The target was the T9SS type A sorting domain-containing protein from a candidate division WOR-3 bacterium.

Target sequence: MKLGPNPLIGGFATLRYSLPKAGPAAVSVYDVSGRSVFLTRTPGHLVTGSLSLDMRSLSAGIYLVKVEAGDYSATQKLVVQK

Starting nanobody (VHH) binder, numbered sequentially: QVQLVESGGGLVQAGGSLRLSCAASGYTFSLYESGWYRQAPGKERELVAGISSGGLITYYADSVKGRFTISRDNAKNTVYLQMNSLKPEDTAVYYCAAWHYRNVDKVYWGQGTQVTVSS

Predicted starting complex, target first:
Amino acid sequence: MKLGPNPLIGGFATLRYSLPKAGPAAVSVYDVSGRSVFLTRTPGHLVTGSLSLDMRSLSAGIYLVKVEAGDYSATQKLVVQK
Amino acid sequence: QVQLVESGGGLVQAGGSLRLSCAASGYTFSLYESGWYRQAPGKERELVAGISSGGLITYYADSVKGRFTISRDNAKNTVYLQMNSLKPEDTAVYYCAAWHYRNVDKVYWGQGTQVTVSS
């Protein structure tokens, strides 16, 4: 997966993904305390695609973005600046 | 009873625009994720765009990214699909769908609305 812009200076982050198989997929975003700030899961999923995260209401800080789909799992750090 | 009612479909020239609406009732709309699927004749139903319950996460198939925009208004229990730069390949029945992220095996469906794009 590719996540950007990083650092994010206000606005939206874009996550580009290529999954090994179509199927259910989950995207989670956590803050440094481990609190989930975004959660979503789809019943079916595209093999490739893009996802937009509206980060405009989040405080500056470090967030973890995790994607899970079947056996695929990836995590990247996102730095949000104001 | 869960109801999803699509509107806004029709016949449009290639390059044109349509806006689909889906009115939801019978469940707590703001707790559910929503999406638009489409099915062309002889093909499987496919996800076109999705949006999380709070509206902060959106998804697009590569074939529609940059042309279609999904949005939702939780106060009006409505999800939208703005379709710009339409192509004949976008011709399909478009279905509104809803699911809870904790139970993606149970998907609620609308009746569908036909979109036909002429060349």

All structures and effects on binding were computed rather than measured.

## Mutant 1: Y59L

Introducing Y59L into the binder left its predicted affinity about the same. In CDR2, Tyr59 had hydrogen-bonded to target Thr40 and packed against Thr40, Thr42 and Leu51. Leucine gave up Thr40, kept the other two and reached target Leu46, suggesting that hydrophobic contact could stand in for the hydrogen bond. The starting design remained the baseline.

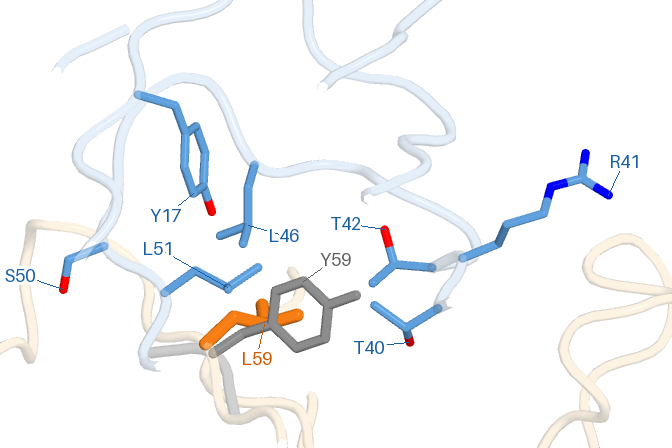
Y59L, with the old side chain in gray, the new one in orange and target residues, including Thr40, Thr42, Leu46 and Leu51, in blue. Each close-up shows one of several predicted models, with close polar atoms joined by dashes; the text follows the consensus of the predictions, so the two can differ.

## Mutant 2: T58M and R102Y

Owing to T58M and R102Y together, the complex was predicted to strengthen. In CDR2, Met58 kept threonine's backbone hydrogen bond with target Ser52, and its longer, nonpolar side chain added packing against target Phe12 and Ser52. In CDR3, Arg102 had made no lasting contact and Tyr102 only grazed target Arg41, while neighboring Tyr101 gained packing on target Thr40 and Arg41. Neither replacement was tested alone, and both entered the baseline.

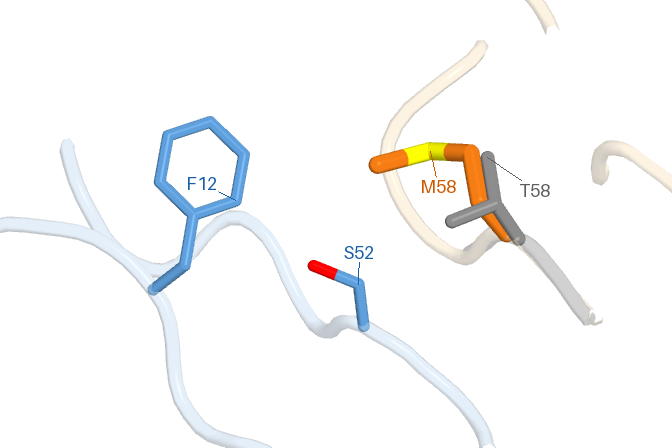
T58M beside target Phe12 and Ser52.

## Mutant 3: V104W

Against the target, the V104W mutant was predicted to perform worse than the baseline. Valine and tryptophan at this CDR3 position both lay against target Pro24, Arg41 and Pro43, so the contacts did not explain the decline. The bulky indole may have fitted this surface less well, and Val104 was kept.

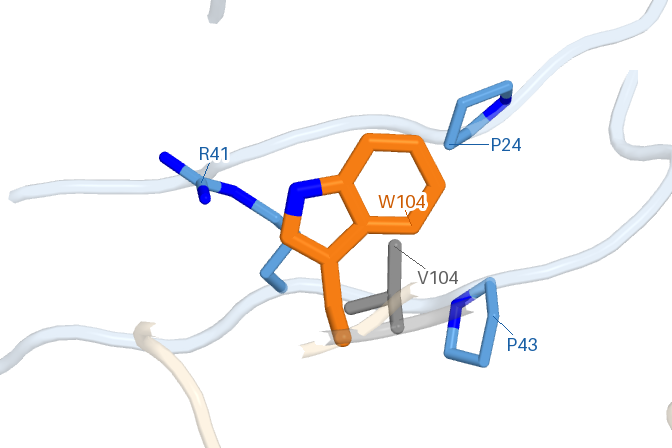
V104W with target Pro24, Arg41 and Pro43.

## Mutant 4: E33N

E33N registered as a large regression from the baseline in predicted binding. In CDR1, Glu33 had packed against target Thr40 and hydrogen-bonded to both Thr40 and the Arg41 backbone. The shorter, neutral asparagine kept those bonds but lost the packing, and binder Tyr101 lost contacts along target Leu39 to Arg41. The hydrogen bonds alone appeared insufficient, and Glu33 stayed.

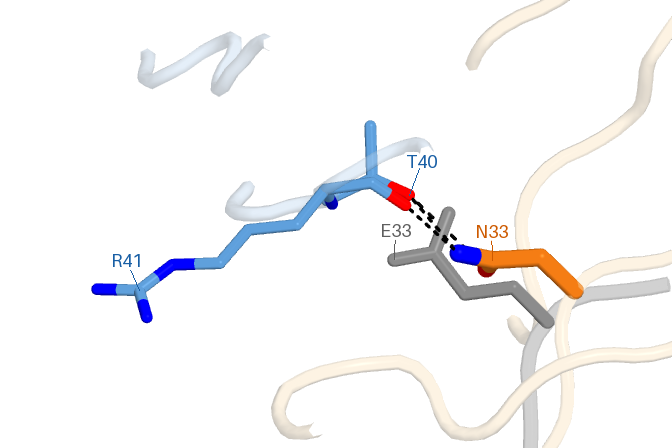
E33N with target Thr40 and Arg41.

## Mutant 5: E33D

As a result of E33D, much predicted affinity was lost. Aspartate preserved the charge and the hydrogen bond to target Thr40, but neither packed on that residue nor bonded to the target Arg41 backbone. Being one methylene shorter, it probably lacked the necessary reach. The baseline was unchanged.

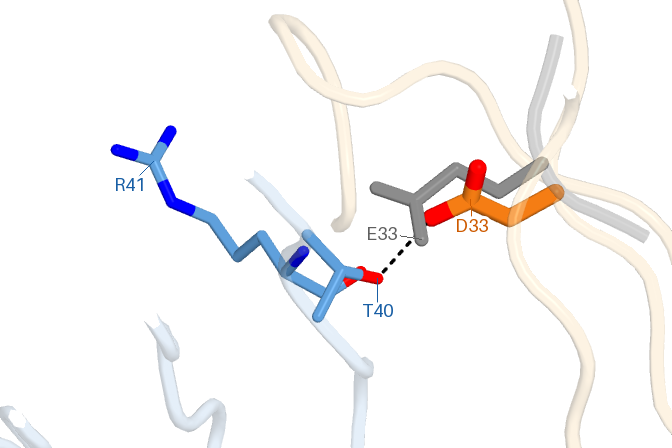
E33D beside target Thr40 and Arg41.

## Mutant 6: M58S

The effect of M58S was to lower the binder's predicted affinity. Serine maintained the backbone hydrogen bond with target Ser52 but lost methionine's packing against target Phe12 and Ser52. This suggested that the side chain contributed something beyond the backbone pairing, and Met58 was retained.

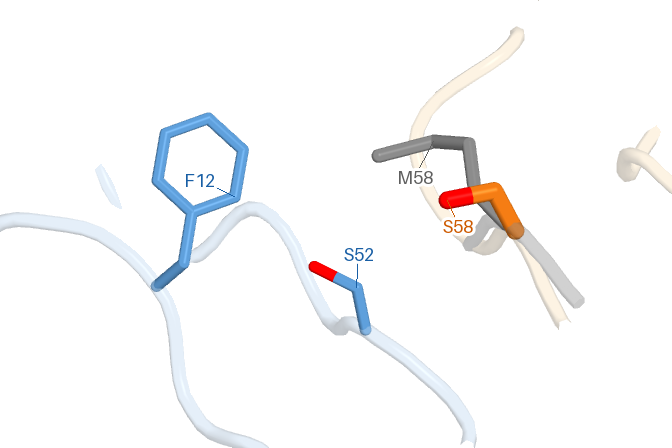
M58S with target Phe12 and Ser52.

## Mutant 7: L56Y

Introducing L56Y into CDR2 raised predicted affinity. Like leucine, tyrosine rested against target Phe38 and Asp54 and shared a backbone hydrogen bond with Asp54, while adjacent binder Ile57 gained contact with target Leu39. An aromatic ring may suit Phe38 better, although the unchanged partners left the cause uncertain. Tyr56 joined the baseline.

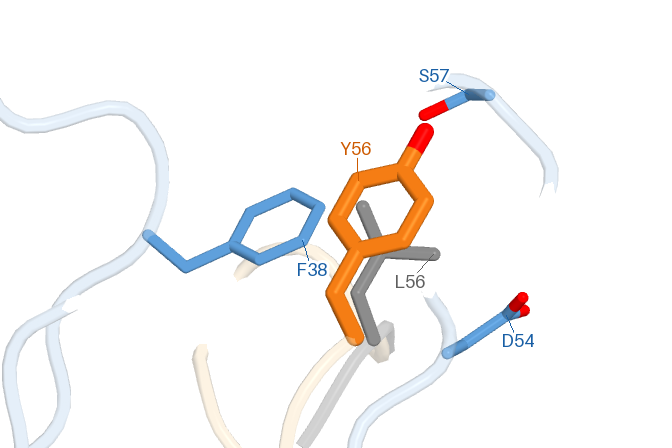
L56Y with target Phe38, Asp54 and Ser57.

## Mutant 8: Y59D and V104L

Owing to Y59D and V104L, the modelled complex weakened greatly. In the model of the current baseline, binder Tyr59 lay against target Tyr17, His45 and Leu51. Aspartate hydrogen-bonded to Tyr17 and touched Tyr17, Pro43, Gly44 and Leu51, placing a charge beside nonpolar groups. Binder Leu104 kept target Pro24 but exchanged Arg41 and Pro43 for His45. Either replacement could have caused the loss, and neither was carried forward.

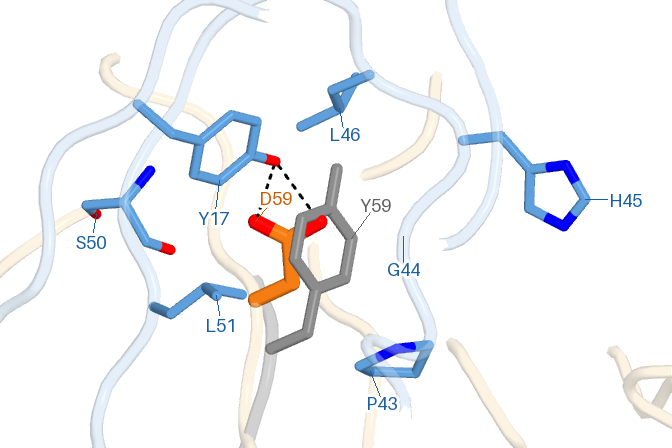
Y59D among target residues including Tyr17, Pro43, Gly44, His45 and Leu51.

## Mutant 9: S52L

The S52L mutant was predicted to bind less well than the baseline. Binder Ser52, in CDR2, had only brushed target Leu39 and Thr40. Leucine packed against target Thr40 and Thr42, but binder Ile57 lost its contacts with Leu39 and Thr40, and binder Leu47 lost Thr42. The larger side chain apparently competed with its neighbors for the same surface, and serine was kept.

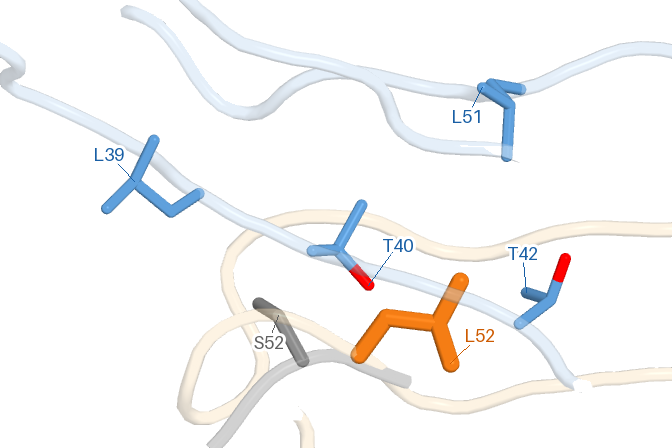
Binder S52L with target Leu39, Thr40, Thr42 and Leu51.

## Mutant 10: E33D

E33D, now made in the baseline carrying Tyr56, marked a steep regression in computed binding. Aspartate again held the hydrogen bond to target Thr40 while losing the Thr40 packing and the bond to the Arg41 backbone. The repeat supported a need for glutamate's length, and Glu33 remained.

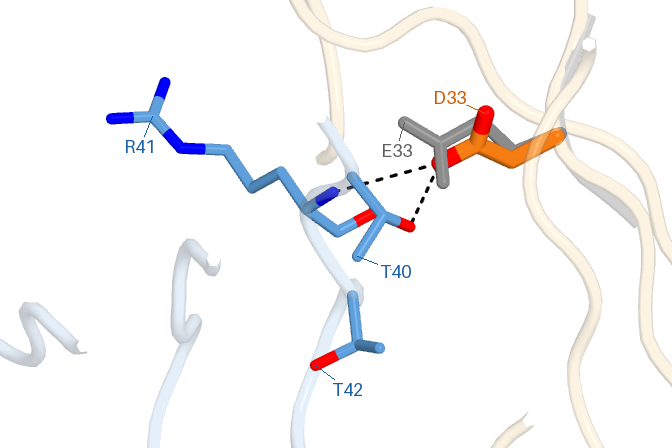
E33D with target Thr40, Arg41 and Thr42.

## Mutant 11: Y59S

As a result of Y59S, predicted affinity fell sharply. Tyrosine's contacts with target Tyr17, His45 and Leu51 disappeared, and serine touched target Phe38 instead, suggesting a shifted pose. Binder Ile57 also lost target Leu51. Since leucine had been tolerated earlier, position 59 seemed to need hydrophobic bulk more than a hydroxyl group. Tyr59 was retained.

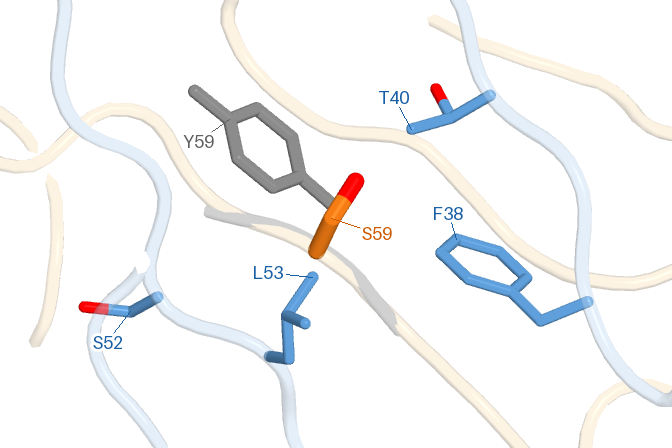
Y59S with target Phe38, Thr40, Ser52 and Leu53, the old binder being laid onto the new pose.

## Mutant 12: M58Y

What M58Y did to the binder was to lower its predicted affinity severely. Methionine had packed against target Phe12 and Ser52, but the mutant could not be placed reliably on the target, leaving its contacts unknown. A rigid ring may not fit where a flexible chain did. The baseline kept Met58.

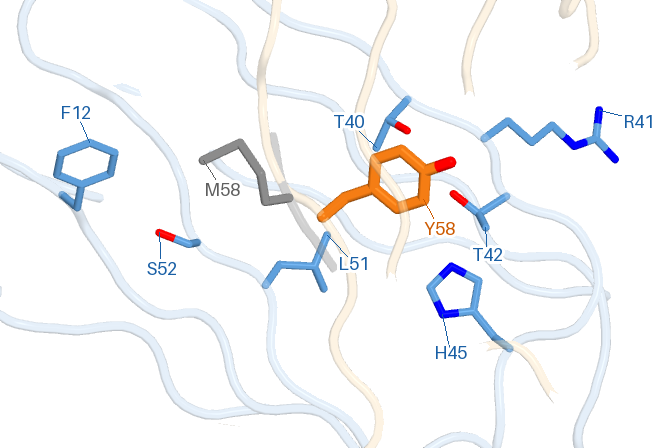
M58Y laid onto the earlier design's pose, near target residues including Phe12, Leu51 and Ser52.

## Mutant 13: Y101R

Introducing Y101R into CDR3 reduced predicted affinity. Tyr101 had lain across target Leu39, Thr40 and Arg41. Arginine lost Thr40 and brought a positive charge near that of Arg41, which may have been unfavorable. Binder Glu33 also lost its bond to the target Arg41 backbone, and the replacement was dropped.

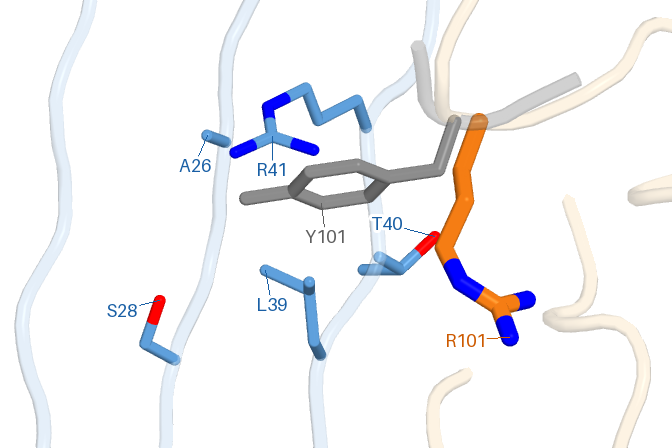
Y101R with target Ala26, Ser28, Leu39, Thr40 and Arg41.

## Mutant 14: Y101Q

With Y101Q, the complex was expected to weaken. Of tyrosine's partners, glutamine retained only target Leu39, and binder Glu33 again lost its bond to the target Arg41 backbone. Because a neutral residue also fell short, loss of the broad aromatic ring was a likelier common cause than charge repulsion. Tyr101 stayed.

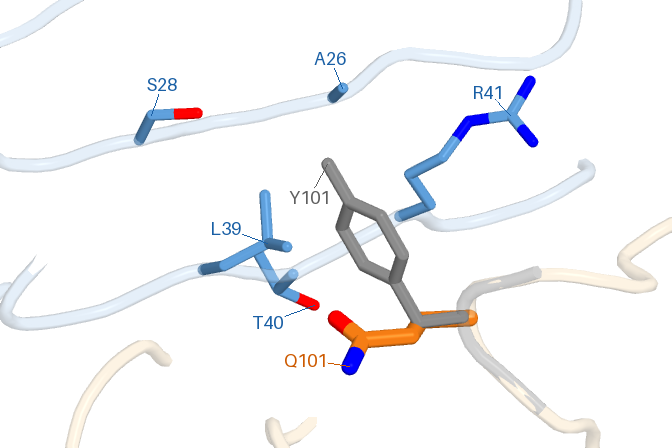
Y101Q with target Ala26, Ser28, Leu39, Thr40 and Arg41.

## Mutant 15: I57L

Against the target, the I57L mutant was predicted to outperform the baseline. In CDR2, Ile57 had contacted target Phe38, Leu39, Thr40, Leu51 and Leu53, and leucine kept all but Leu51. The contacts therefore did not account for the gain, although leucine's different branching may have fitted this largely hydrophobic patch more comfortably. Leu57 entered the baseline.

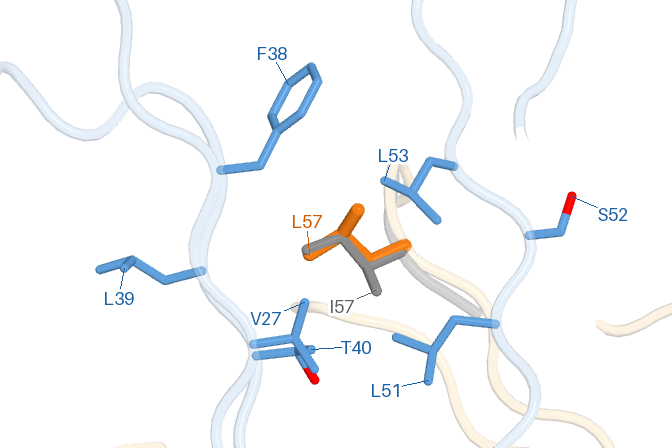
I57L among target residues including Phe38, Leu39, Thr40, Leu51 and Leu53.

## Mutant 16: E33Y

E33Y amounted to a major regression from the baseline in predicted binding. No dependable pose emerged to compare with glutamate's contacts at target Thr40 and Arg41. Plausibly, a bulky neutral ring could not reproduce the carboxylate's hydrogen-bond geometry. Glu33 was kept.

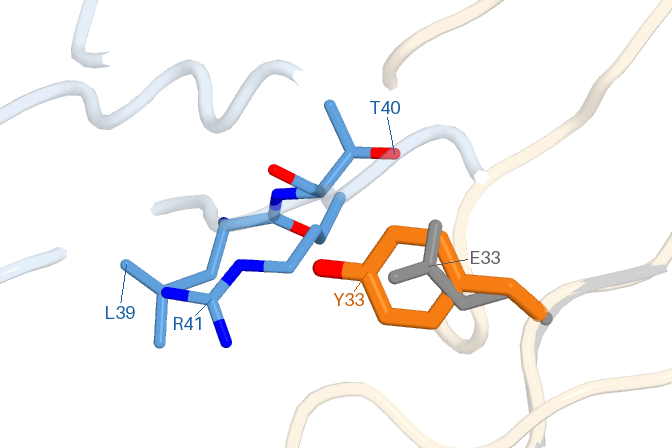
E33Y laid onto the earlier design's pose, beside target Leu39, Thr40 and Arg41.

## Final design

The best design was mutant 15, which carried L56Y, I57L, T58M and R102Y. It was predicted to bind far better than the starting nanobody, and its interface was modelled with confidence.

Final sequence: QVQLVESGGGLVQAGGSLRLSCAASGYTFSLYESGWYRQAPGKERELVAGISSGGYLMYYADSVKGRFTISRDNAKNTVYLQMNSLKPEDTAVYYCAAWHYYNVDKVYWGQGTQVTVSS

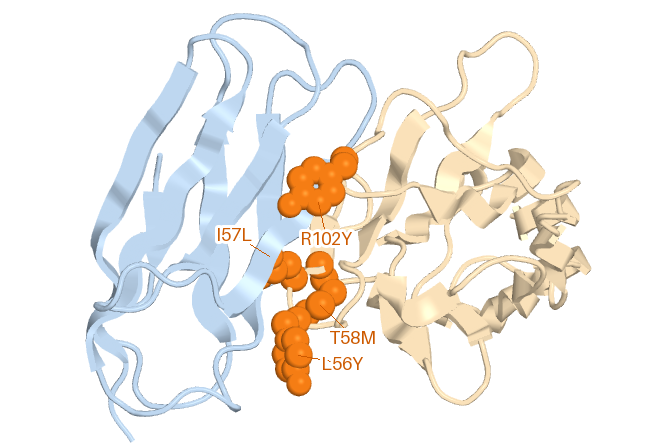
The whole final complex, with the target in pale blue, the binder in pale orange and the side chains that differ from the start as orange spheres.

## What the predictions favored

The predictions favored a binder whose backbone at positions 56, 58 and 60 paired with the target strand at Asp54, Ser52 and Ser50, with hydrophobic or aromatic side chains alongside. The preferred residues were tyrosine at 56 against target Phe38, leucine at 57 on the patch around target Phe38 and Leu53, and flexible methionine at 58 against target Phe12. Position 59 appeared to need a sizeable hydrophobic side chain, either tyrosine or leucine. Its partners varied between models, ending as target Leu46 and Gly49, so its exact role was uncertain.

Along target Leu39 to Pro43, the predictions favored glutamate at binder position 33, apparently for its combination of reach and hydrogen bonding, together with aromatic tyrosine at 101 and compact valine at 104. Binder Trp99 and Val107 also lay against target Pro43 but were never varied.

The changes to avoid most were asparagine, aspartate or tyrosine at binder position 33, tyrosine at 58 and serine at 59. Predicted binding also suffered from serine at 58, flexible polar residues at 101 and added bulk at 52 or 104.